User: The target is a helix-turn-helix protein from Corynebacterium.

Target sequence: MAGHPRRKPDTYGLEIAAQMRSVLAAHNLRQRRVAELTSISTSQLSQYFRGEKSPTVDEFIEICIAMDIPPQEVFTKAIETVAARHRQIPGVEAYGATQRMMTGRS

Starting antibody Fv, with heavy (H:) and light (L:) chains each numbered sequentially: VH: QVQLVESGPGRVKPSQTLSLTCTVSGDSVSNIYVFWNWIRQPAGKELEWIGRIKASGSTKYNPSLKSRVTISVDRSKNEFSLTLNSVTAADTAVYFCGRGSRQGYIDYWGQGTLVTVSS VL: AIQMTQSPSTLSASVGDRVTITCRASQDIEKYLAWYQQKPGKAPKLLIYDATKLQSGVPTRFSGSGSGTEFTLTISSLQPDDFASYYCQQYVRGSTFGRGTKVEIK

Here is the predicted structure of the unmutated complex.
């Protein structure tokens, strides 16, 4: 039997998956094209894009390169999106670093 | 400024193994944004893609050659290599190494090296 | 494997002529096609990538068009330096080159 099951994606993992799907759409890319340009199977990529499983850091970087987008932009957008949700919750204060990330001039 | 140079023996006997090395300057074989390719061209004939390798060591080969081909990378020497087993006269060609963009087109080519398979 | 059919195999032309070379893919390759120029005893040189994009340093008399299965390389006004062989390449799945078109002096 294989090793321990990987933890399911949570808040940031799910948002990173959503951002990756957004890049596919914006760049008119098919998942099979990403599979061609990476060492990742179409089956595993499907799980990553749906947010059913998180890629490793190396896999995430490889996917971003295949989609022609800097990995840091995907991370930054995911963090900003989660932070924006927290500002919509009563009693949650905005922090200076969060404000800079929310204004997003990177 | 990126330069690729093929090296290896110019003659290989039938049934033996052809081995070539591509020395890279102006870039690194550890560059994760590119592919490292081998292509060949028999005299007066078409270009044939042999395969490619990424910095990770992941490879993809032309199906017609896959059973005989190995491509590898040597990070310490900044080189990548081609091994083709069980050669015949049909493997006589000019062999090129090439840097492929992240999309797969080849933007830098080596000068090529002739390999003749003969007794 | 994806077959690339290139036509004509040989083309005779004079300086100043408009030259058109075609490449047909056996399957839909979207935009993932490149054109190369090769002179005798030399390595190929990239001219066009992603079907229509001119590589840096390539003269503007070279242009590419097409998508899907039909592609064209055009030289608007043939120059003495343009007598060479031309190859197309698909890079949607592995890579396949066309058989080449030799452009000769008339």

All structures and binding changes here are computed predictions, not experimental observations.

The first candidate is H:F35Y + L:Y32H. H:F35 rests against the target's L37, and L:Y32 against its R33. What happens?

Expert: Predicted affinity is much lower. The model cannot place this candidate reliably, so its contacts are unknown. An added hydroxyl may suit hydrophobic L37 poorly, or histidine may cover R33 less well. The starting design remains the baseline.

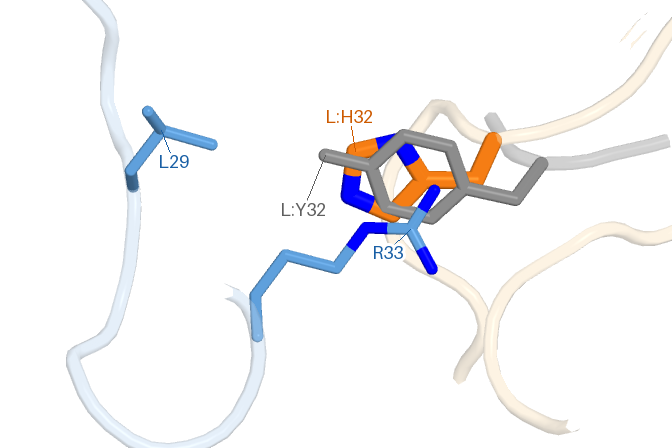
L:Y32H near target L29 and R33, with the old side chain gray, the new one orange and target residues blue. Only one of the repeated predictions is pictured each time, with dashes for its possible hydrogen bonds; only those that persist from model to model count as bonds in the text.

User: What about H:R102Y + L:V92R? In CDR-H3, H:R102 touches target I65 and forms a salt bridge with D68, while the backbone of L:V92 hydrogen-bonds to R33.

Expert: Predicted affinity is about the same, so the baseline stays. The tyrosine gives up D68 but contacts L37, I65 and A66 and hydrogen-bonds to E62 and the L37 backbone. L:R92 keeps its backbone bond while bringing positive charge near R30 and R32. Gains and losses may cancel.

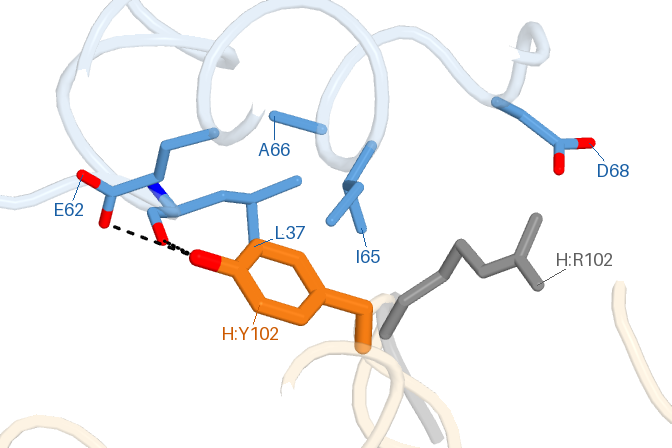
H:R102Y with target L37, E62, I65, A66 and D68.

User: L:G94, in CDR-L3, hydrogen-bonds to target E36 through its backbone. How does L:G94R fare?

Expert: It is predicted to bind more tightly and becomes the baseline. Arginine retains the backbone bond and adds a salt bridge to E36, while H:K60 loses its own. The new charge pairing probably outweighs the one it replaces.

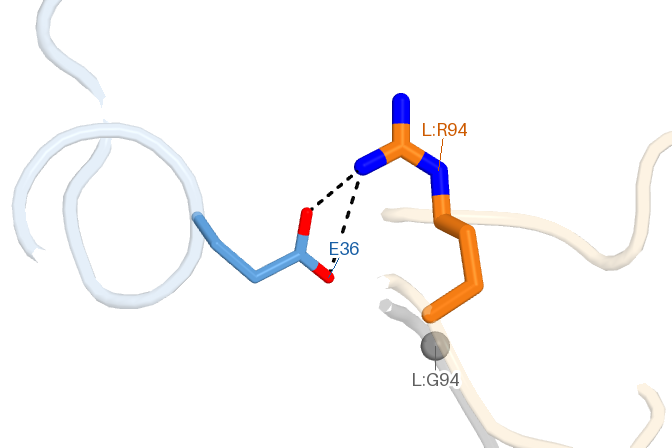
L:G94R beside target E36.

User: And H:F35K + H:S58G? H:F35 contacts target L37, and H:S58, in CDR-H2, lies against S39.

Expert: This is a far poorer predicted binder, with no dependable pose. Putting a charge against leucine is plausibly costly, though glycine could also loosen CDR-H2.

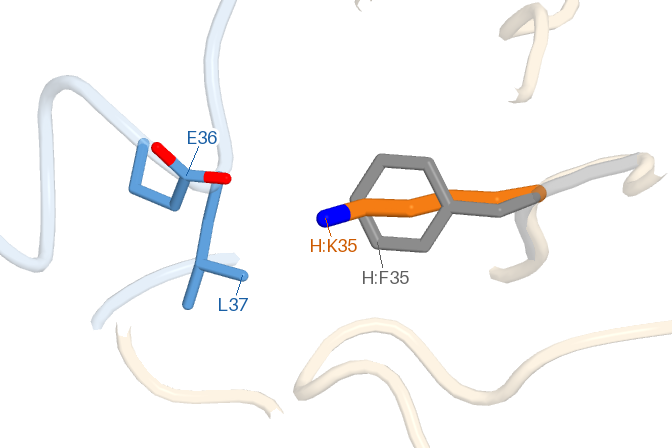
H:F35K overlaid on the baseline pose, with target E36 and L37.

User: Next is L:Y32W + L:V92D. Both old residues meet target R33, the tyrosine through packing and the valine through a backbone hydrogen bond.

Expert: Predicted affinity is higher, and both substitutions enter the baseline. Tryptophan still lies against R33, and aspartate adds a salt bridge to R32 while keeping the backbone bond. L:R94 loses its bridge to E36. A broader ring and an acid both plausibly suit this arginine-rich patch, but their contributions cannot be separated.

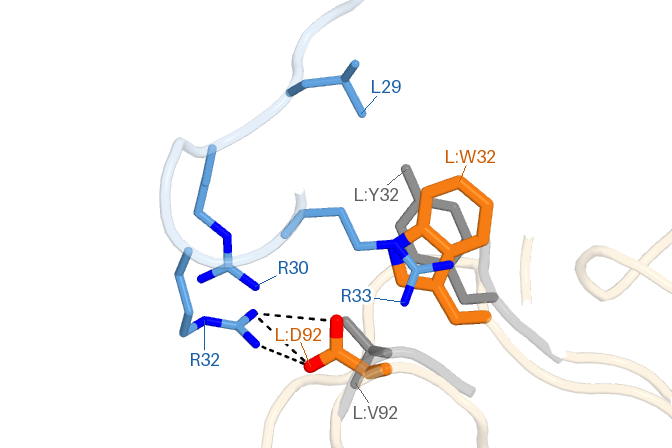
L:V92D and L:Y32W with target L29, R30, R32 and R33.

User: What does H:R102H + L:D92P do? H:R102 touches target I65 and pairs with D68; L:D92 pairs with R32 and bonds to R33 through its backbone.

Expert: The candidate is predicted to bind much more weakly, and its placement is uncertain. Neither replacement is well suited to a salt bridge, and proline may also distort CDR-L3.

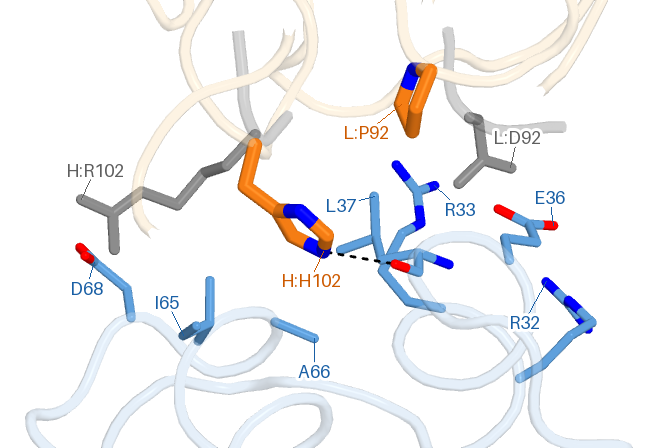
H:R102H and L:D92P with target R32, R33, E36, L37, I65, A66 and D68.

User: Consider H:S58L + L:D28Y. H:S58 touches target S39, whereas L:D28, in CDR-L1, has no stable contact.

Expert: Predicted affinity is lower. Leucine still meets S39, and tyrosine only grazes R30. H:K60 regains its E36 salt bridge, but H:K54 no longer packs against E62. Extra bulk may disturb CDR-H2, or removing an acid near the target's arginines may hurt.

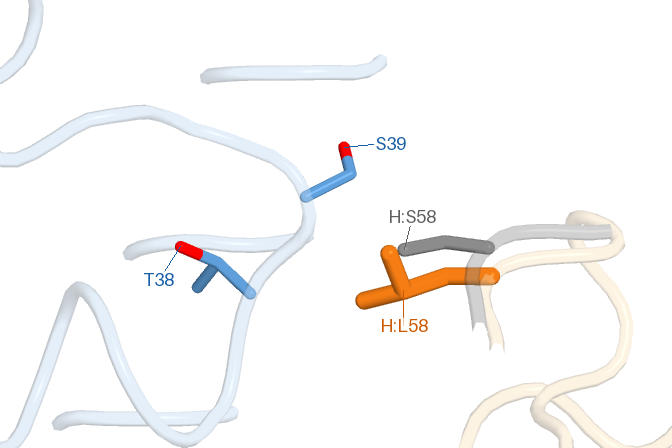
H:S58L beside target T38 and S39.

User: How about H:Q103T + H:G104L in CDR-H3? H:Q103 hydrogen-bonds to target R33 through both backbone and side chain, and H:G104 makes no lasting contact.

Expert: The pair gives a better predicted binder and is carried forward. Threonine keeps only the backbone bond, while leucine settles against L37. H:K60 and H:R102 gain bonds to the backbones of T38 and A66, respectively, and L:R94 recovers its E36 bridge, although L:D92 loses its R33 bond. Added hydrophobic contact is a plausible explanation, but threonine may contribute too.

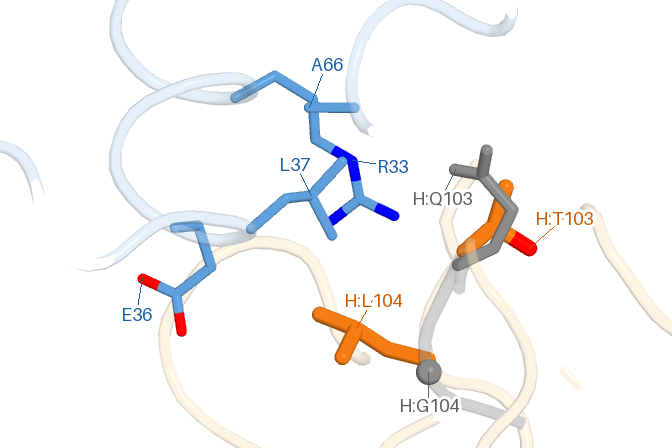
H:Q103T and H:G104L with target R33, E36, L37 and A66.

User: H:S101, also in CDR-H3, has no steady contact with the target. What comes of H:S101E?

Expert: It is predicted to bind more weakly. Glutamate finds no partner, and neighboring H:R102 loses its packing against I65 and its bonds to the I65 and A66 backbones. L:W32 gains contact with L29, apparently without compensating. The acid may shift the loop or draw the arginine away.

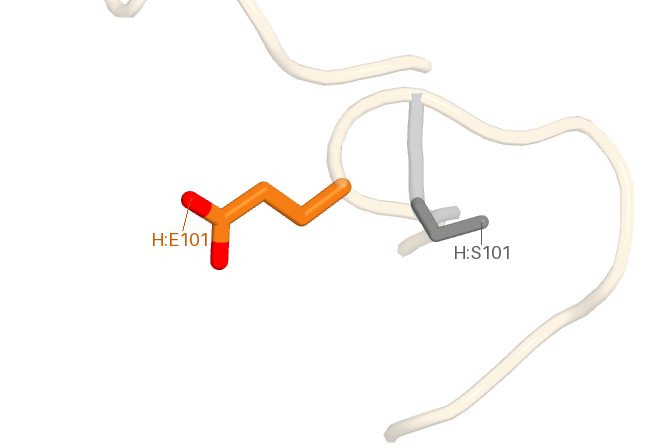
H:S101E, with no target residue close enough to be drawn.

User: And H:D107G, at another CDR-H3 position without a stable target contact?

Expert: Predicted affinity is essentially unchanged. Glycine makes no contact either, so this side chain seems to matter little to the interface. The baseline keeps its aspartate.

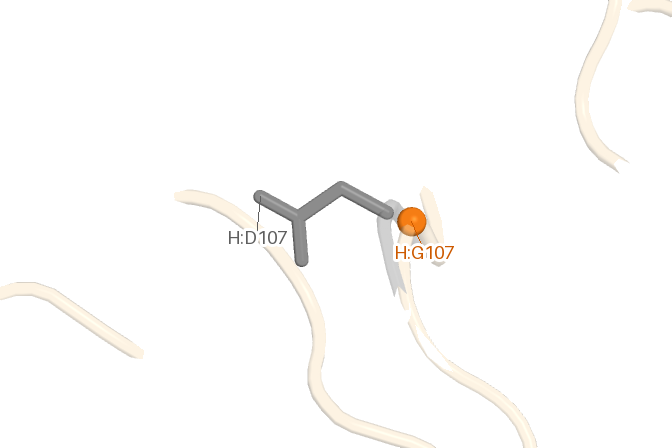
H:D107G, with no target residue near enough to show.

User: What about L:T52S + L:Y91L? L:T52, in CDR-L2, does not engage the target, and the backbone of L:Y91 bonds to R33.

Expert: This is a comparable predicted binder, and the baseline holds. Serine makes no steady contact and leucine preserves the R33 bond, which evidently does not need an aromatic side chain.

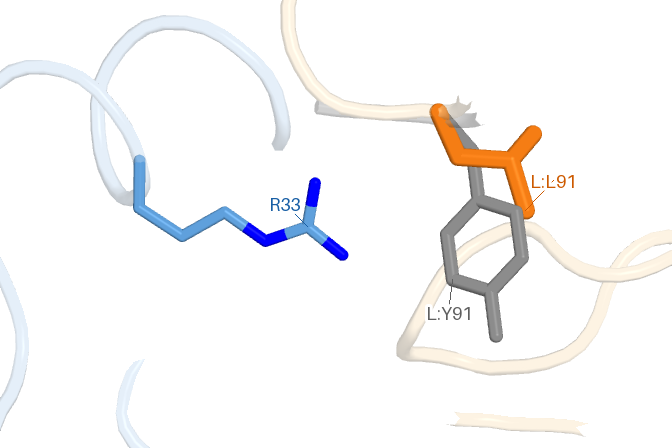
L:Y91L beside target R33.

User: H:L104 sits against target L37. What is the effect of H:L104F?

Expert: Predicted affinity is lower. Phenylalanine touches E36 as well as L37, but H:R102 loses its bond to the I65 backbone. The larger, rigid ring probably fits less well and nudges the loop.

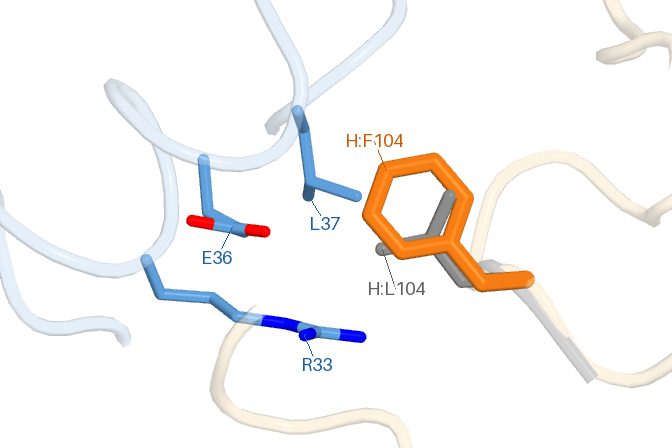
H:L104F with target R33, E36 and L37.

User: Next is L:K53T + L:R93S. L:K53 has no regular target contact, and L:R93 sits near the like-charged R32.

Expert: There is no appreciable change in predicted affinity, so neither is adopted. Threonine stays out of the interface, and serine just brushes E36. Removing the positive charge near R32 brings no evident benefit, suggesting that any repulsion is mild.

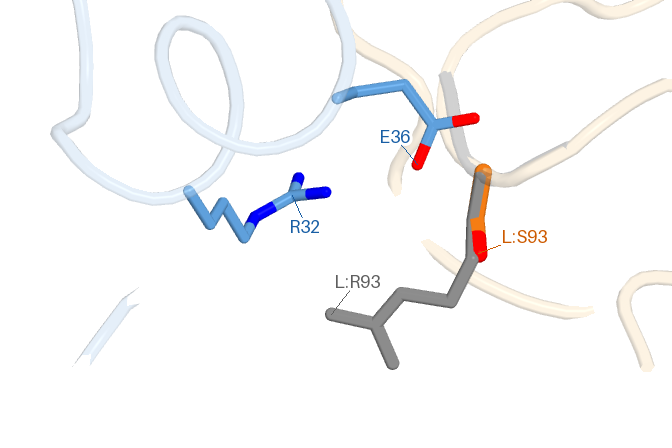
L:R93S with target R32 and E36.

User: How does L:W32Y + L:R94H compare? L:W32 lies against target R33, and L:R94 holds E36 with a backbone bond and a salt bridge.

Expert: It is a poorer predicted binder. Tyrosine still contacts R33 and L:D92 regains its backbone bond there, but histidine keeps only the backbone bond to E36. The lost salt bridge fits the earlier gain from L:G94R, although the smaller ring at L:32 may also matter.

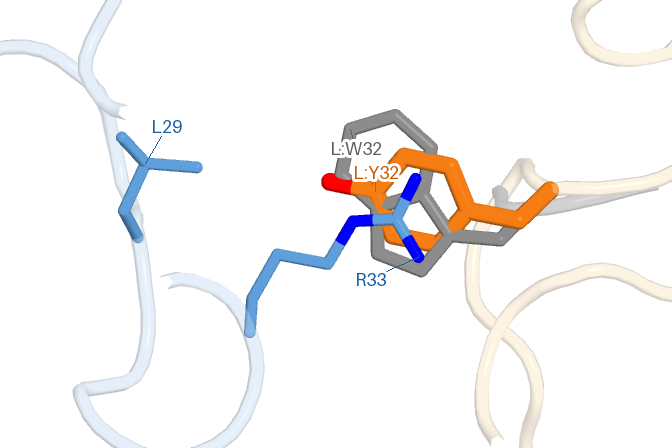
L:W32Y with target L29 and R33.

User: And H:F35I + L:D92Y? H:F35 contacts target L37, and L:D92 forms a salt bridge with R32.

Expert: This candidate is predicted to bind more weakly. Isoleucine has no steady hold on L37, and tyrosine only skims R32, R33 and E36. L:R93 gains a bridge to E36, while H:R102 loses its I65 backbone bond. Losing either the L37 contact or the R32 pairing could be responsible.

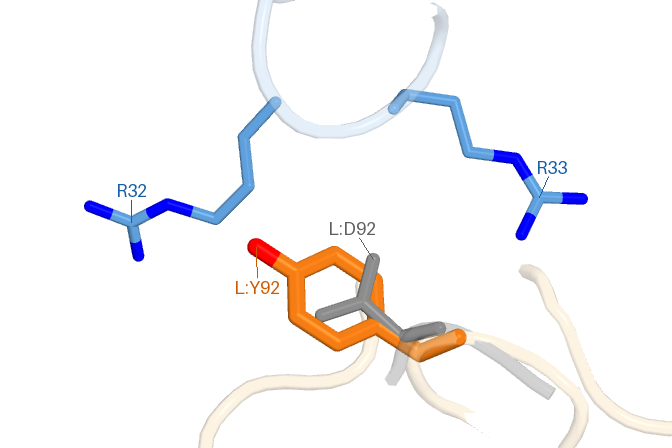
L:D92Y with target R32 and R33.

User: What happens with H:Y33I + H:R52K? H:Y33, in CDR-H1, rests against target I65. H:R52, in CDR-H2, forms a salt bridge with E36 and bonds to its backbone.

Expert: Predicted affinity is lower. Lysine preserves both E36 interactions, but isoleucine hardly reaches I65. New links from H:K60 to the A35 backbone and from L:D28 to R30 do not make up the difference. Reduced cover over I65 is the likelier cause, though neither substitution is tested alone.

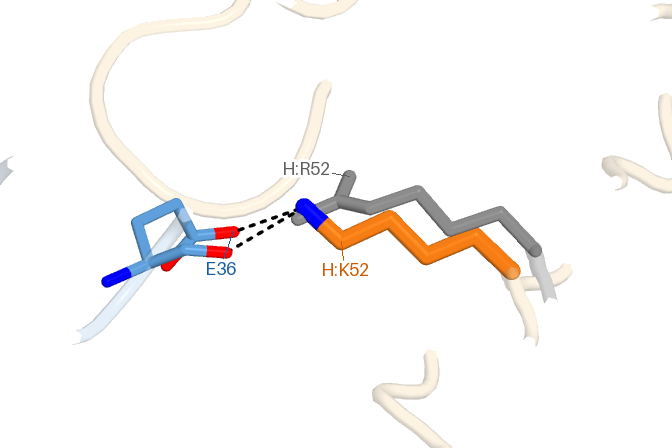
H:R52K beside target E36.

User: Consider H:R102K + L:D92W. H:R102 touches target I65, bonds to the I65 and A66 backbones and pairs with D68. L:D92 pairs with R32.

Expert: Predicted affinity stays about level, leaving the baseline in place. Lysine keeps only the D68 bridge, and tryptophan trades the R32 bridge for packing against R30 and R33. L:R93 gains a bridge to E36 as L:E30 loses one to R30. The new contacts may offset the losses.

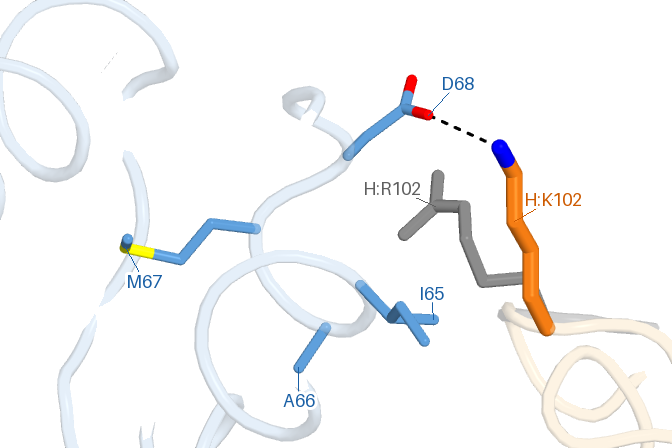
H:R102K with target I65, A66, M67 and D68.

User: What about H:L104W, replacing the leucine that contacts target L37?

Expert: Predicted affinity is far lower. Tryptophan lies against E36 instead of L37, and H:R52 loses its E36 salt bridge, despite added light-chain contacts with L29 and R33. Together with the phenylalanine result, this suggests a confined space where larger rings are increasingly disruptive.

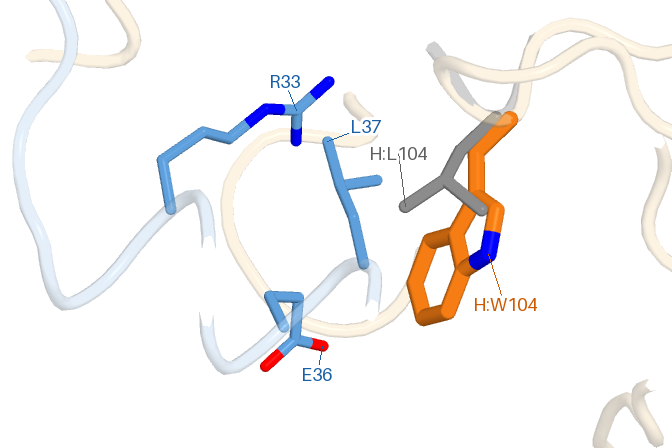
H:L104W with target R33, E36 and L37.

User: Which design is best overall, and what does this target want from a binder?

Expert: The best carries H:Q103T + H:G104L + L:Y32W + L:V92D + L:G94R. Its predicted affinity is much higher than the starting design's, and its interface is modelled with confidence.

Final sequence: VH: QVQLVESGPGRVKPSQTLSLTCTVSGDSVSNIYVFWNWIRQPAGKELEWIGRIKASGSTKYNPSLKSRVTISVDRSKNEFSLTLNSVTAADTAVYFCGRGSRTLYIDYWGQGTLVTVSS VL: AIQMTQSPSTLSASVGDRVTITCRASQDIEKWLAWYQQKPGKAPKLLIYDATKLQSGVPTRFSGSGSGTEFTLTISSLQPDDFASYYCQQYDRRSTFGRGTKVEIK

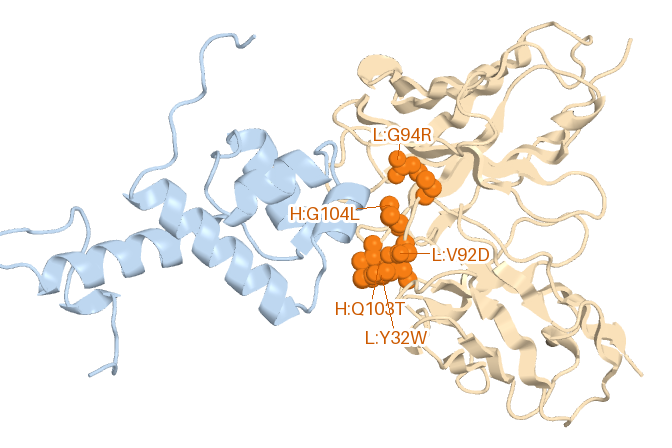
The whole final complex, with the target pale blue, the binder pale orange and side chains that differ from the start as orange spheres.

The predictions favor closely fitted hydrophobic contact with two of the target's helical residues. L37 is met by H:F35 and H:L104, where leucine does better than larger rings, and I65 by H:I32 and H:Y33. Every candidate replacing H:F35 is a poorer predicted binder, although each carries a second substitution.

Around that core, they favor complementary charges: H:R52 and L:R94 at E36, H:K54 at E62 and H:R102 at D68. The clearest single gain comes from arginine at L:94. The target's basic patch takes acids, with L:E30 at R30 and L:D92 at R32, plus the broad ring of L:W32 against R33. Some paired replacements at H:102 and L:92 are tolerated, apparently when new contacts compensate. R33 also bonds to the backbones of H:T103 and L:Y91, where side-chain identity seems less important.

The predictions argue against aromatic bulk at H:104 and glutamate at H:101 and, less certainly because these substitutions come in pairs, against charge at H:35, proline at L:92 and losing the ring at H:33.